User: Here is a minibinder of 89 residues, designed against 5-hydroxyisourate hydrolase.

Target sequence: MNTLSSHVLDTTAGAPASGIAITLTSPNGKRYEGETDEDGRCKTWGVERLAAGTYSLRFHCEEYLLFHHGKSFYPFVDIHFILEEDGGHYHVPLLISPFGFSSYRGS

Starting binder: HRSYRYRASAELRFTRDEDGRPVQFSYTLTVDLLDEEGENVLETVEVSPVIPLDQADYDSNEEAEAYARQNLRNAARLIAADLIEQANQ

Co-folded model of the target and the binder:
């Protein structure tokens, strides 16, 4: 069983992105909700442990980008990823700007 | 828990208008997570954002360029802190 966290960095501001709602969708379609805190982190989803399978995080970033930067190309950003059986803790960060995003998982 | 180190390197690039004023910057930032001794690279992350500059927000090319360098330093610290926190899980 696995755990999951995320971290959102506003690359335009060079600062964490607080107050971004995130929807976690499990392999069976069940959805869980989180939100980034003052440090741009989301560590809780209303579920303790995650089975193996394909998941997605939907970052509801449009309102944040419009408020802070006046523009957003994105209505949201979806990142799909695979959790392995007993993979442990996974971290899926997002770097976001009005017209670009990236994610990383180290090598 | 363990003490980790990091190393960051970057290339910073500017896009300029006809008058040479910066209108955007981008960078390729590489952050290496290192062990406590600084001898081994445990993870490497590379990010390459593109960030617009509003000419109304600065009075000189030097000011815009200083902002870009500070933005980059902030990104490096935040990514490194994130990597270190995850390694201490």
């Amino acid at each position: 069983m696995n755990t999951l966290s995320s971290h959102v960095l506003d690359t335009t501001a060079g600062a964490p992105a607080s107050g971004i709602a995130i929807t976690l969708t499990s392999p069976n379609g069940k959805r869980y909700e989180g939100e980034t805190d003052e440090d741009g982190r989301c560590k809780t989803w209303g579920v303790e442990r995650l089975a193996a399978g394909t998941y997605s995080l939907r970052f509801h970033c449009e309102e944040y980008l419009l408020f802070h930067h006046g523009k957003s190309f994105y209505p949201f950003v979806d990142i799909h990823f695979i959790l392995e059986e007993d993979g442990g803790h996974y971290h899926v960060p997002l770097l976001i700007s009005p017209f670009g995003f990236s994610s990383y998982r180290g090598s | 828990h363990r003490s980790y180190r990091y190393r960051a390197s970057a290339e910073l690039r500017f896009t300029r208008d006809e008058d040479g004023r910066p209108v955007q910057f981008s960078y390729t930032l590489t952050v290496d997570l290192l062990d406590e001794e600084g001898e081994n690279v445990l993870e490497t992350v590379e990010v390459s954002p593109v960030i617009p500059l509003d000419q109304a927000d600065y009075d000189s090319n030097e000011e815009a360029e200083a902002y870009a360098r500070q933005n980059l330093r902030n990104a490096a610290r935040l990514i490194a802190a994130d990597l270190i926190e995850q390694a201490n899980q």

How does it sit on the target?

Model: All structures and outcomes here are computed predictions, with no assay behind them. The binder uses two strands and a helix. Along the strands, its V45, V47 and I51 rest against target Y104, L95 and the T11 loop, respectively. On the helix, binder N71 hydrogen bonds to the backbone of target T11 and T12, L78 covers target L9, A15 and P16, and I79 meets target Y104. Binder D82 hydrogen bonds to target H7, H91 and Y104, and both D82 and E85 form salt bridges with target R41.

User: What happens with I79->D in the binder?

Model: Predicted binding is far weaker. The isoleucine lies against the ring of target Y104, whereas the aspartate mutant cannot be placed reliably at all. Burying a charge there is probably too costly. The starting design stays.

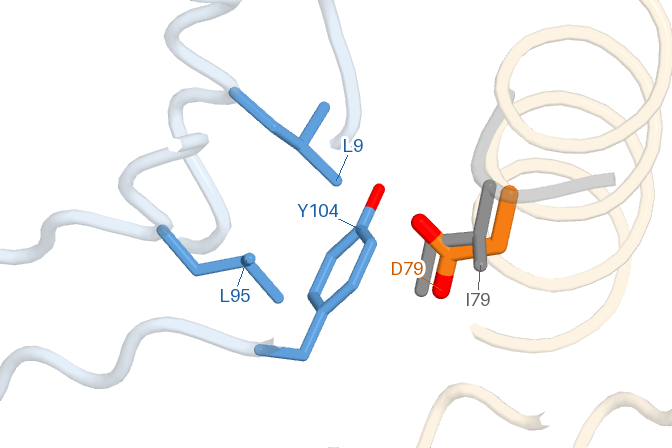
I79->D laid onto the earlier pose near target L9, L95 and Y104, with the old side chain gray, the new one orange and target residues blue. These views use one predicted model apiece and draw its polar contacts as dashes; only those that persist from model to model count as bonds in the text.

User: And N71->D, on the same helix?

Model: This is predicted to boost binding greatly. The asparagine's bonds to the backbone of target T11 and T12 give way to an aspartate that hydrogen bonds to T11 and nestles against it. The binder also shifts: its V47 moves from target L95 to S102 and Y104, and its E43 gains a hydrogen bond to target S107. The benefit may come from that wider resettling. This mutant becomes the best design so far.

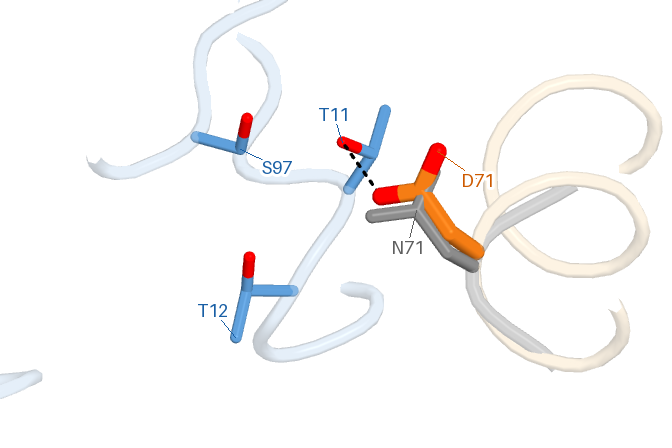
N71->D near target T11, T12 and S97, with the old binder laid onto the new pose.

User: What about adding V45->P and L78->F?

Model: The pair is predicted to be very damaging and is dropped. Proline still touches target Y104, but phenylalanine keeps only target L9, where leucine also reaches T11, G14 and A15. The ring may fit poorly, and proline may disturb the binder's strand, but their effects cannot be separated.

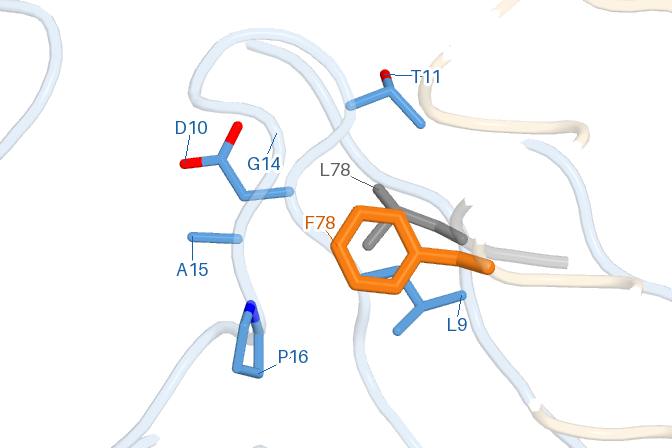
L78->F beside target L9, D10, T11, G14, A15 and P16.

User: How do S48->G and A64->V fare together?

Model: This mutant is predicted to bind much worse, so neither edit is kept. Binder loop position 48 only grazes target S102 before and after, and helix position 64 has no lasting contact either way. Elsewhere, contacts with target F99, S102 and H91 are lost, but the edited residues' own contacts do not explain the drop.

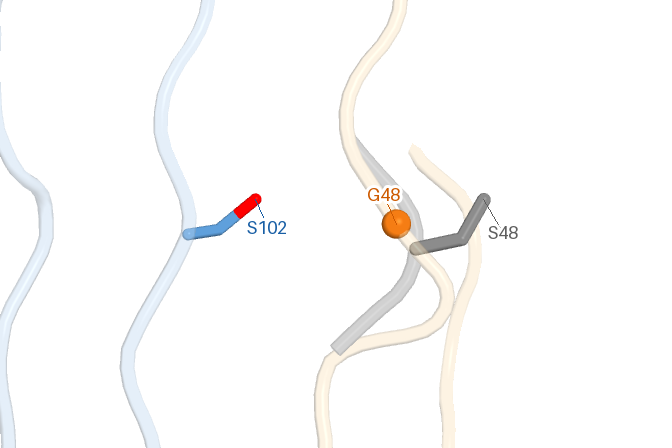
S48->G next to target S102.

User: What does E85->I do?

Model: It is expected to reduce affinity. Isoleucine still leans on target R41 from the helix but cannot form glutamate's salt bridge, which suggests that the charge pairing matters. The binder keeps E85.

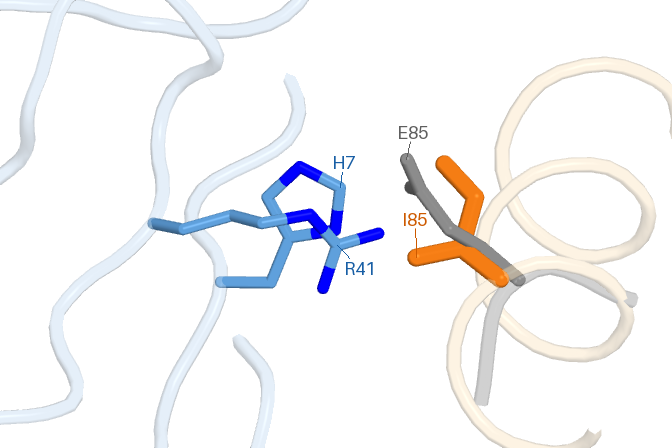
E85->I near target H7 and R41.

User: Suppose V47->A comes with L78->M?

Model: Predicted binding is much weaker, and both are set aside. Methionine touches the same target residues as leucine, while alanine gives up valine's packing against target S102 and Y104. Binder D82 also loses its salt bridge to target R41. The smaller strand side chain is a plausible cause, though methionine may contribute.

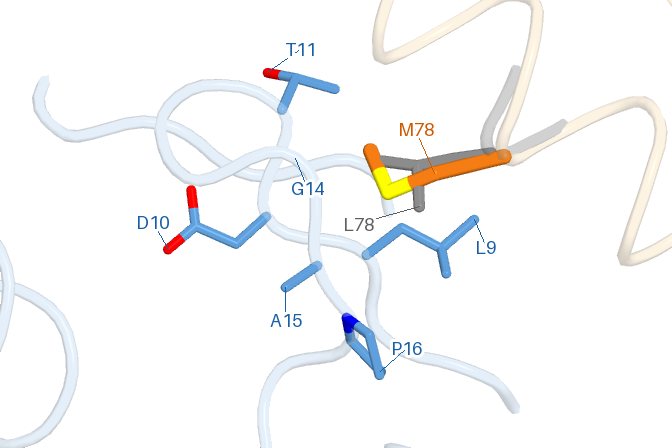
L78->M among target L9, T11, G14, A15 and their neighbors.

User: And D57->E, in a binder loop?

Model: It is predicted to be tolerated, with no clear gain. Either acid forms a salt bridge with target K71, so the extra length seems unimportant. D57 stays.

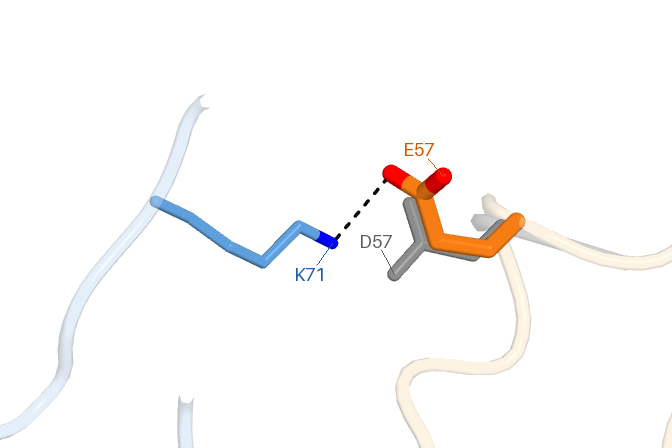
D57->E opposite target K71.

User: How about Q86->E?

Model: Predicted binding is about the same. Glutamine hydrogen bonds to target R41, H91 and the S107 backbone. Glutamate instead makes a salt bridge to R41 while staying against H91, perhaps an even trade. The binder retains Q86.

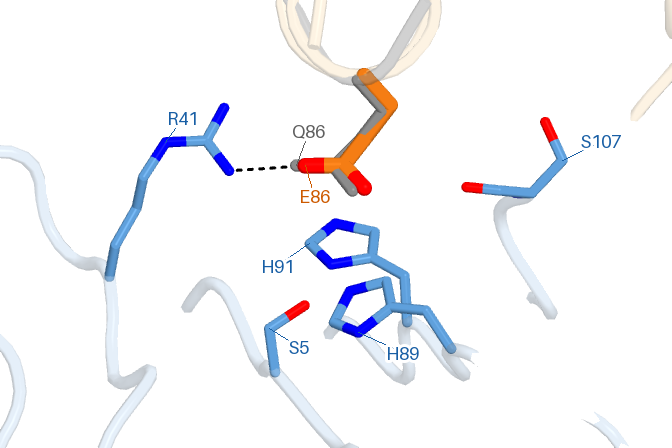
Q86->E with target S5, R41, H89, H91 and S107.

User: What comes of V47->T?

Model: It is predicted to diminish binding, so valine remains. Threonine is similar in size and hydrogen bonds to target S102 and the S103 backbone, but the packing against S102 and Y104 goes, as do bonds elsewhere to target H91 and S107. New hydrogen bonds need not repay lost nonpolar contact, since a hydroxyl must shed water to make them.

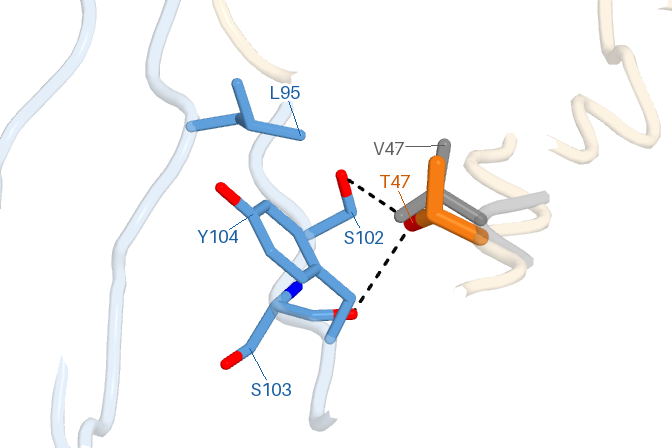
V47->T beside target L95, S102, S103 and Y104.

User: What if the helix takes E85->T and Q86->T?

Model: The mutant is predicted to bind worse and is not carried forward. Binder T85 touches target R41 without a salt bridge, and T86 only brushes target R41, H91 and S107, where glutamine makes hydrogen bonds. Lost charge and shorter reach could both matter.

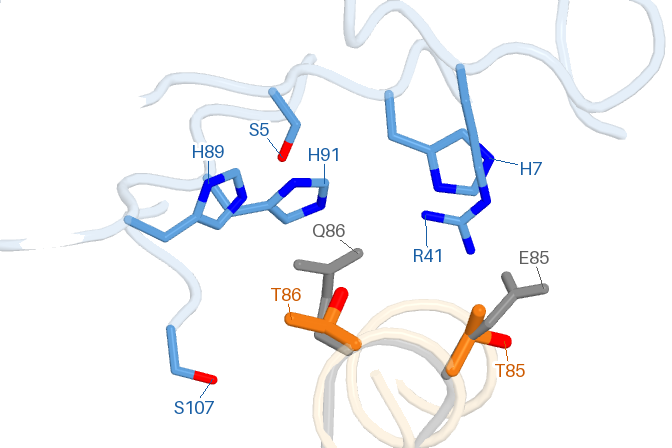
E85->T and Q86->T near target H7, R41, H89, H91 and S107.

User: And P52->G with Y58->F?

Model: Together they are expected to enhance affinity, giving a new best design so far that also carries D71. Proline rests against target F99, whereas glycine makes a backbone-to-backbone hydrogen bond with it. Unlike proline, glycine has a backbone NH, which may help this strand pair with the target. Binder position 58 has no steady contact either way, but neither edit is tested alone. The gain comes despite lost hydrogen bonds from binder Y67 to target T12 and from binder Q86 to target S107.

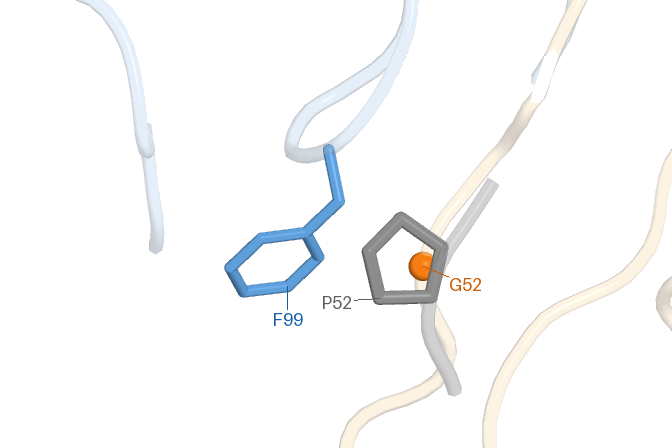
P52->G alongside target F99.

User: From there, what does E43->T change?

Model: Predicted binding is essentially unchanged. Glutamate hydrogen bonds to target S107, at the end of the chain, and threonine makes no persistent contact, so those bonds appear dispensable. E43 is left in place.

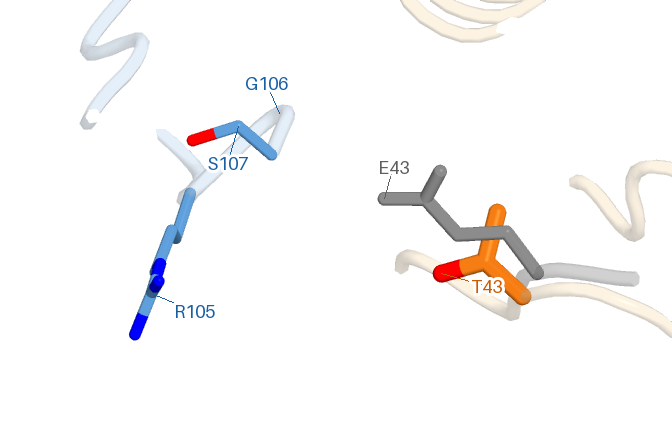
E43->T near target R105, G106 and S107.

User: What about binder D71->H?

Model: The edit is predicted to be neutral. Histidine keeps the hydrogen bond and packing with target T11 and adds a bond to target S97, while binder Y67 regains its bond to target T12. A negative charge therefore seems unnecessary here, and the close fit to T11 that both residues share may count for more. D71 is retained.

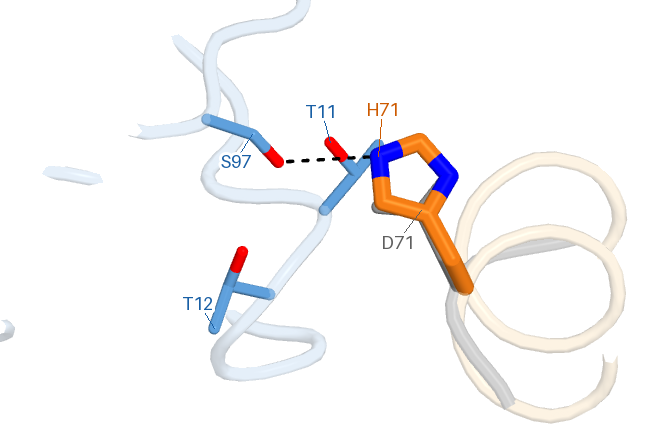
D71->H beside target T11, T12 and S97.

User: How does the mutant with P49->H and I51->V do?

Model: Its predicted binding is weaker, and it is dropped. Histidine reaches from the loop to target L95, F101 and S102, making much more contact than proline. However, valine only skims target G100, where isoleucine sits snugly, and binder L78 loses target T11. These losses may outweigh the gains, though neither edit can be singled out.

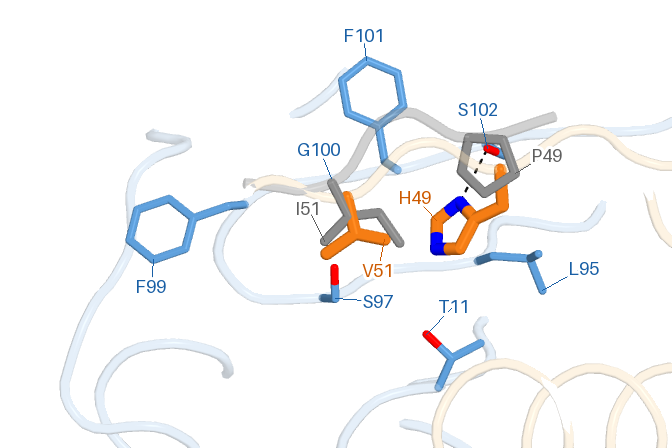
P49->H and I51->V with target L95, F99, G100, F101 and S102.

User: And I79->E combined with Q86->E?

Model: This is predicted to diminish binding severely, so neither is adopted. Binder I79 lies against target L95 and Y104, and Q86 against target H91, but the mutant has no dependable pose. Since Q86->E alone is tolerated in an earlier design, the likelier cause is an acid at position 79, echoing I79->D.

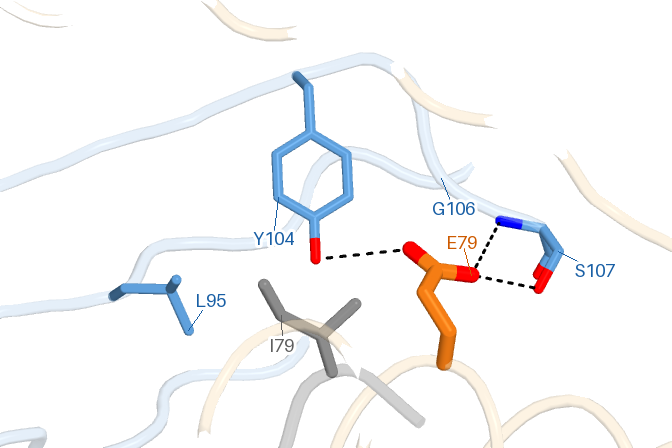
I79->E near target L95, Y104, G106 and S107.

User: What follows from E46->K and R77->N?

Model: They are predicted to be tolerated, without benefit, and the best design so far stands. Binder E46 hardly reaches target Y104, and R77 hydrogen bonds to the backbone of target G14. Neither replacement holds a contact, suggesting that both positions are peripheral.

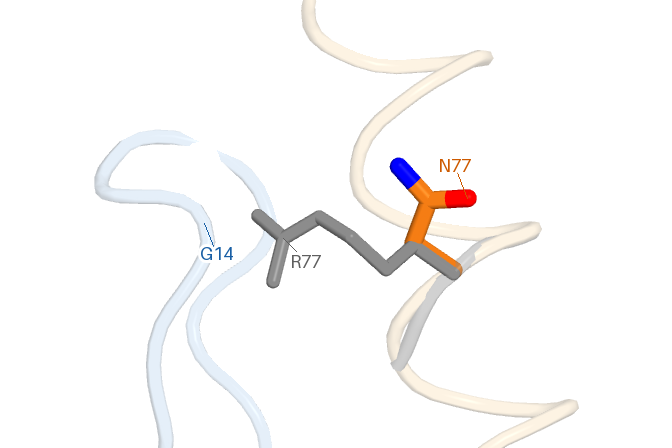
R77->N next to target G14.

User: What about L78->V?

Model: It is expected to reduce affinity, and leucine stays. The shorter valine keeps target L9 and G14 but loses T11 and A15. A new hydrogen bond from binder N74 to the backbone of target T12 apparently does not make up for covering less of this patch.

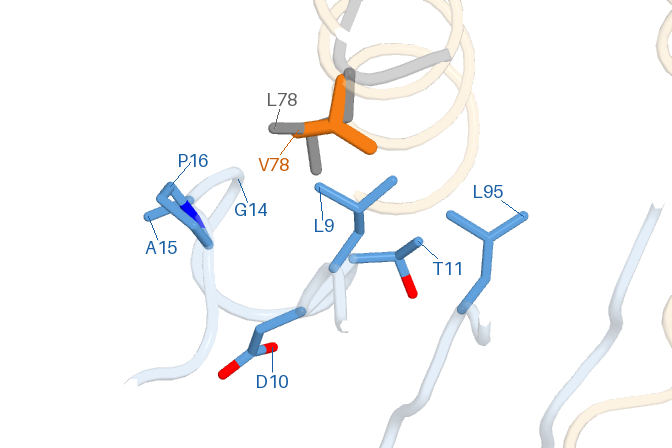
L78->V among target L9, T11, G14, A15 and L95.

User: Which design is best overall?

Model: The one carrying N71->D, P52->G and Y58->F, which is predicted to bind far better than the start, with a confidently modelled interface.

Final binder: HRSYRYRASAELRFTRDEDGRPVQFSYTLTVDLLDEEGENVLETVEVSPVIGLDQADFDSNEEAEAYARQDLRNAARLIAADLIEQANQ

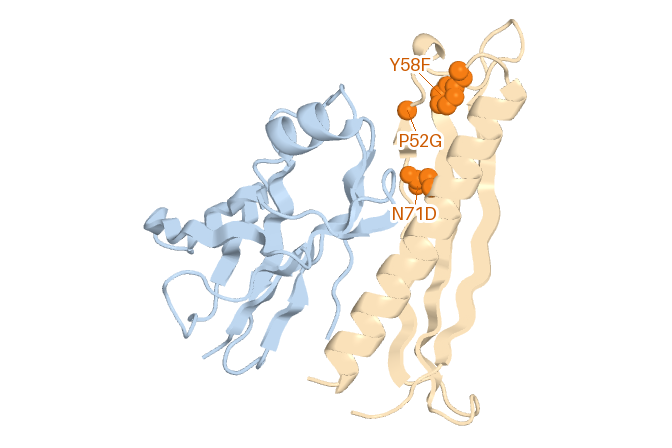
The whole final complex, with the target pale blue, the binder pale orange and side chains that differ from the start as orange spheres.

User: What does this target want from a binder?

Model: The predictions favor a nonpolar center: leucine at binder position 78 over target L9, T11, G14 and A15, isoleucine at 79 against target L95 and Y104, and valine at 47 against target S102 and Y104. Around it, they favor aspartate or histidine at binder 71 to engage target T11, an acid at 85 for target R41, and probably a backbone at 52 free to bond with target F99. Binder D82 links target H7, R41, H91 and Y104, although no edit tests it. Binder positions 43, 46 and 77 look more forgiving, and 57 and 86 accept glutamate.

Above all, the predictions argue against an acid at binder 79. They also disfavor shortening 78, making 47 polar and removing the charge at 85. A ring at 78, proline at 45, alanine at 47, glycine at 48 and valine at 64 deserve caution too, though each appears only alongside another edit.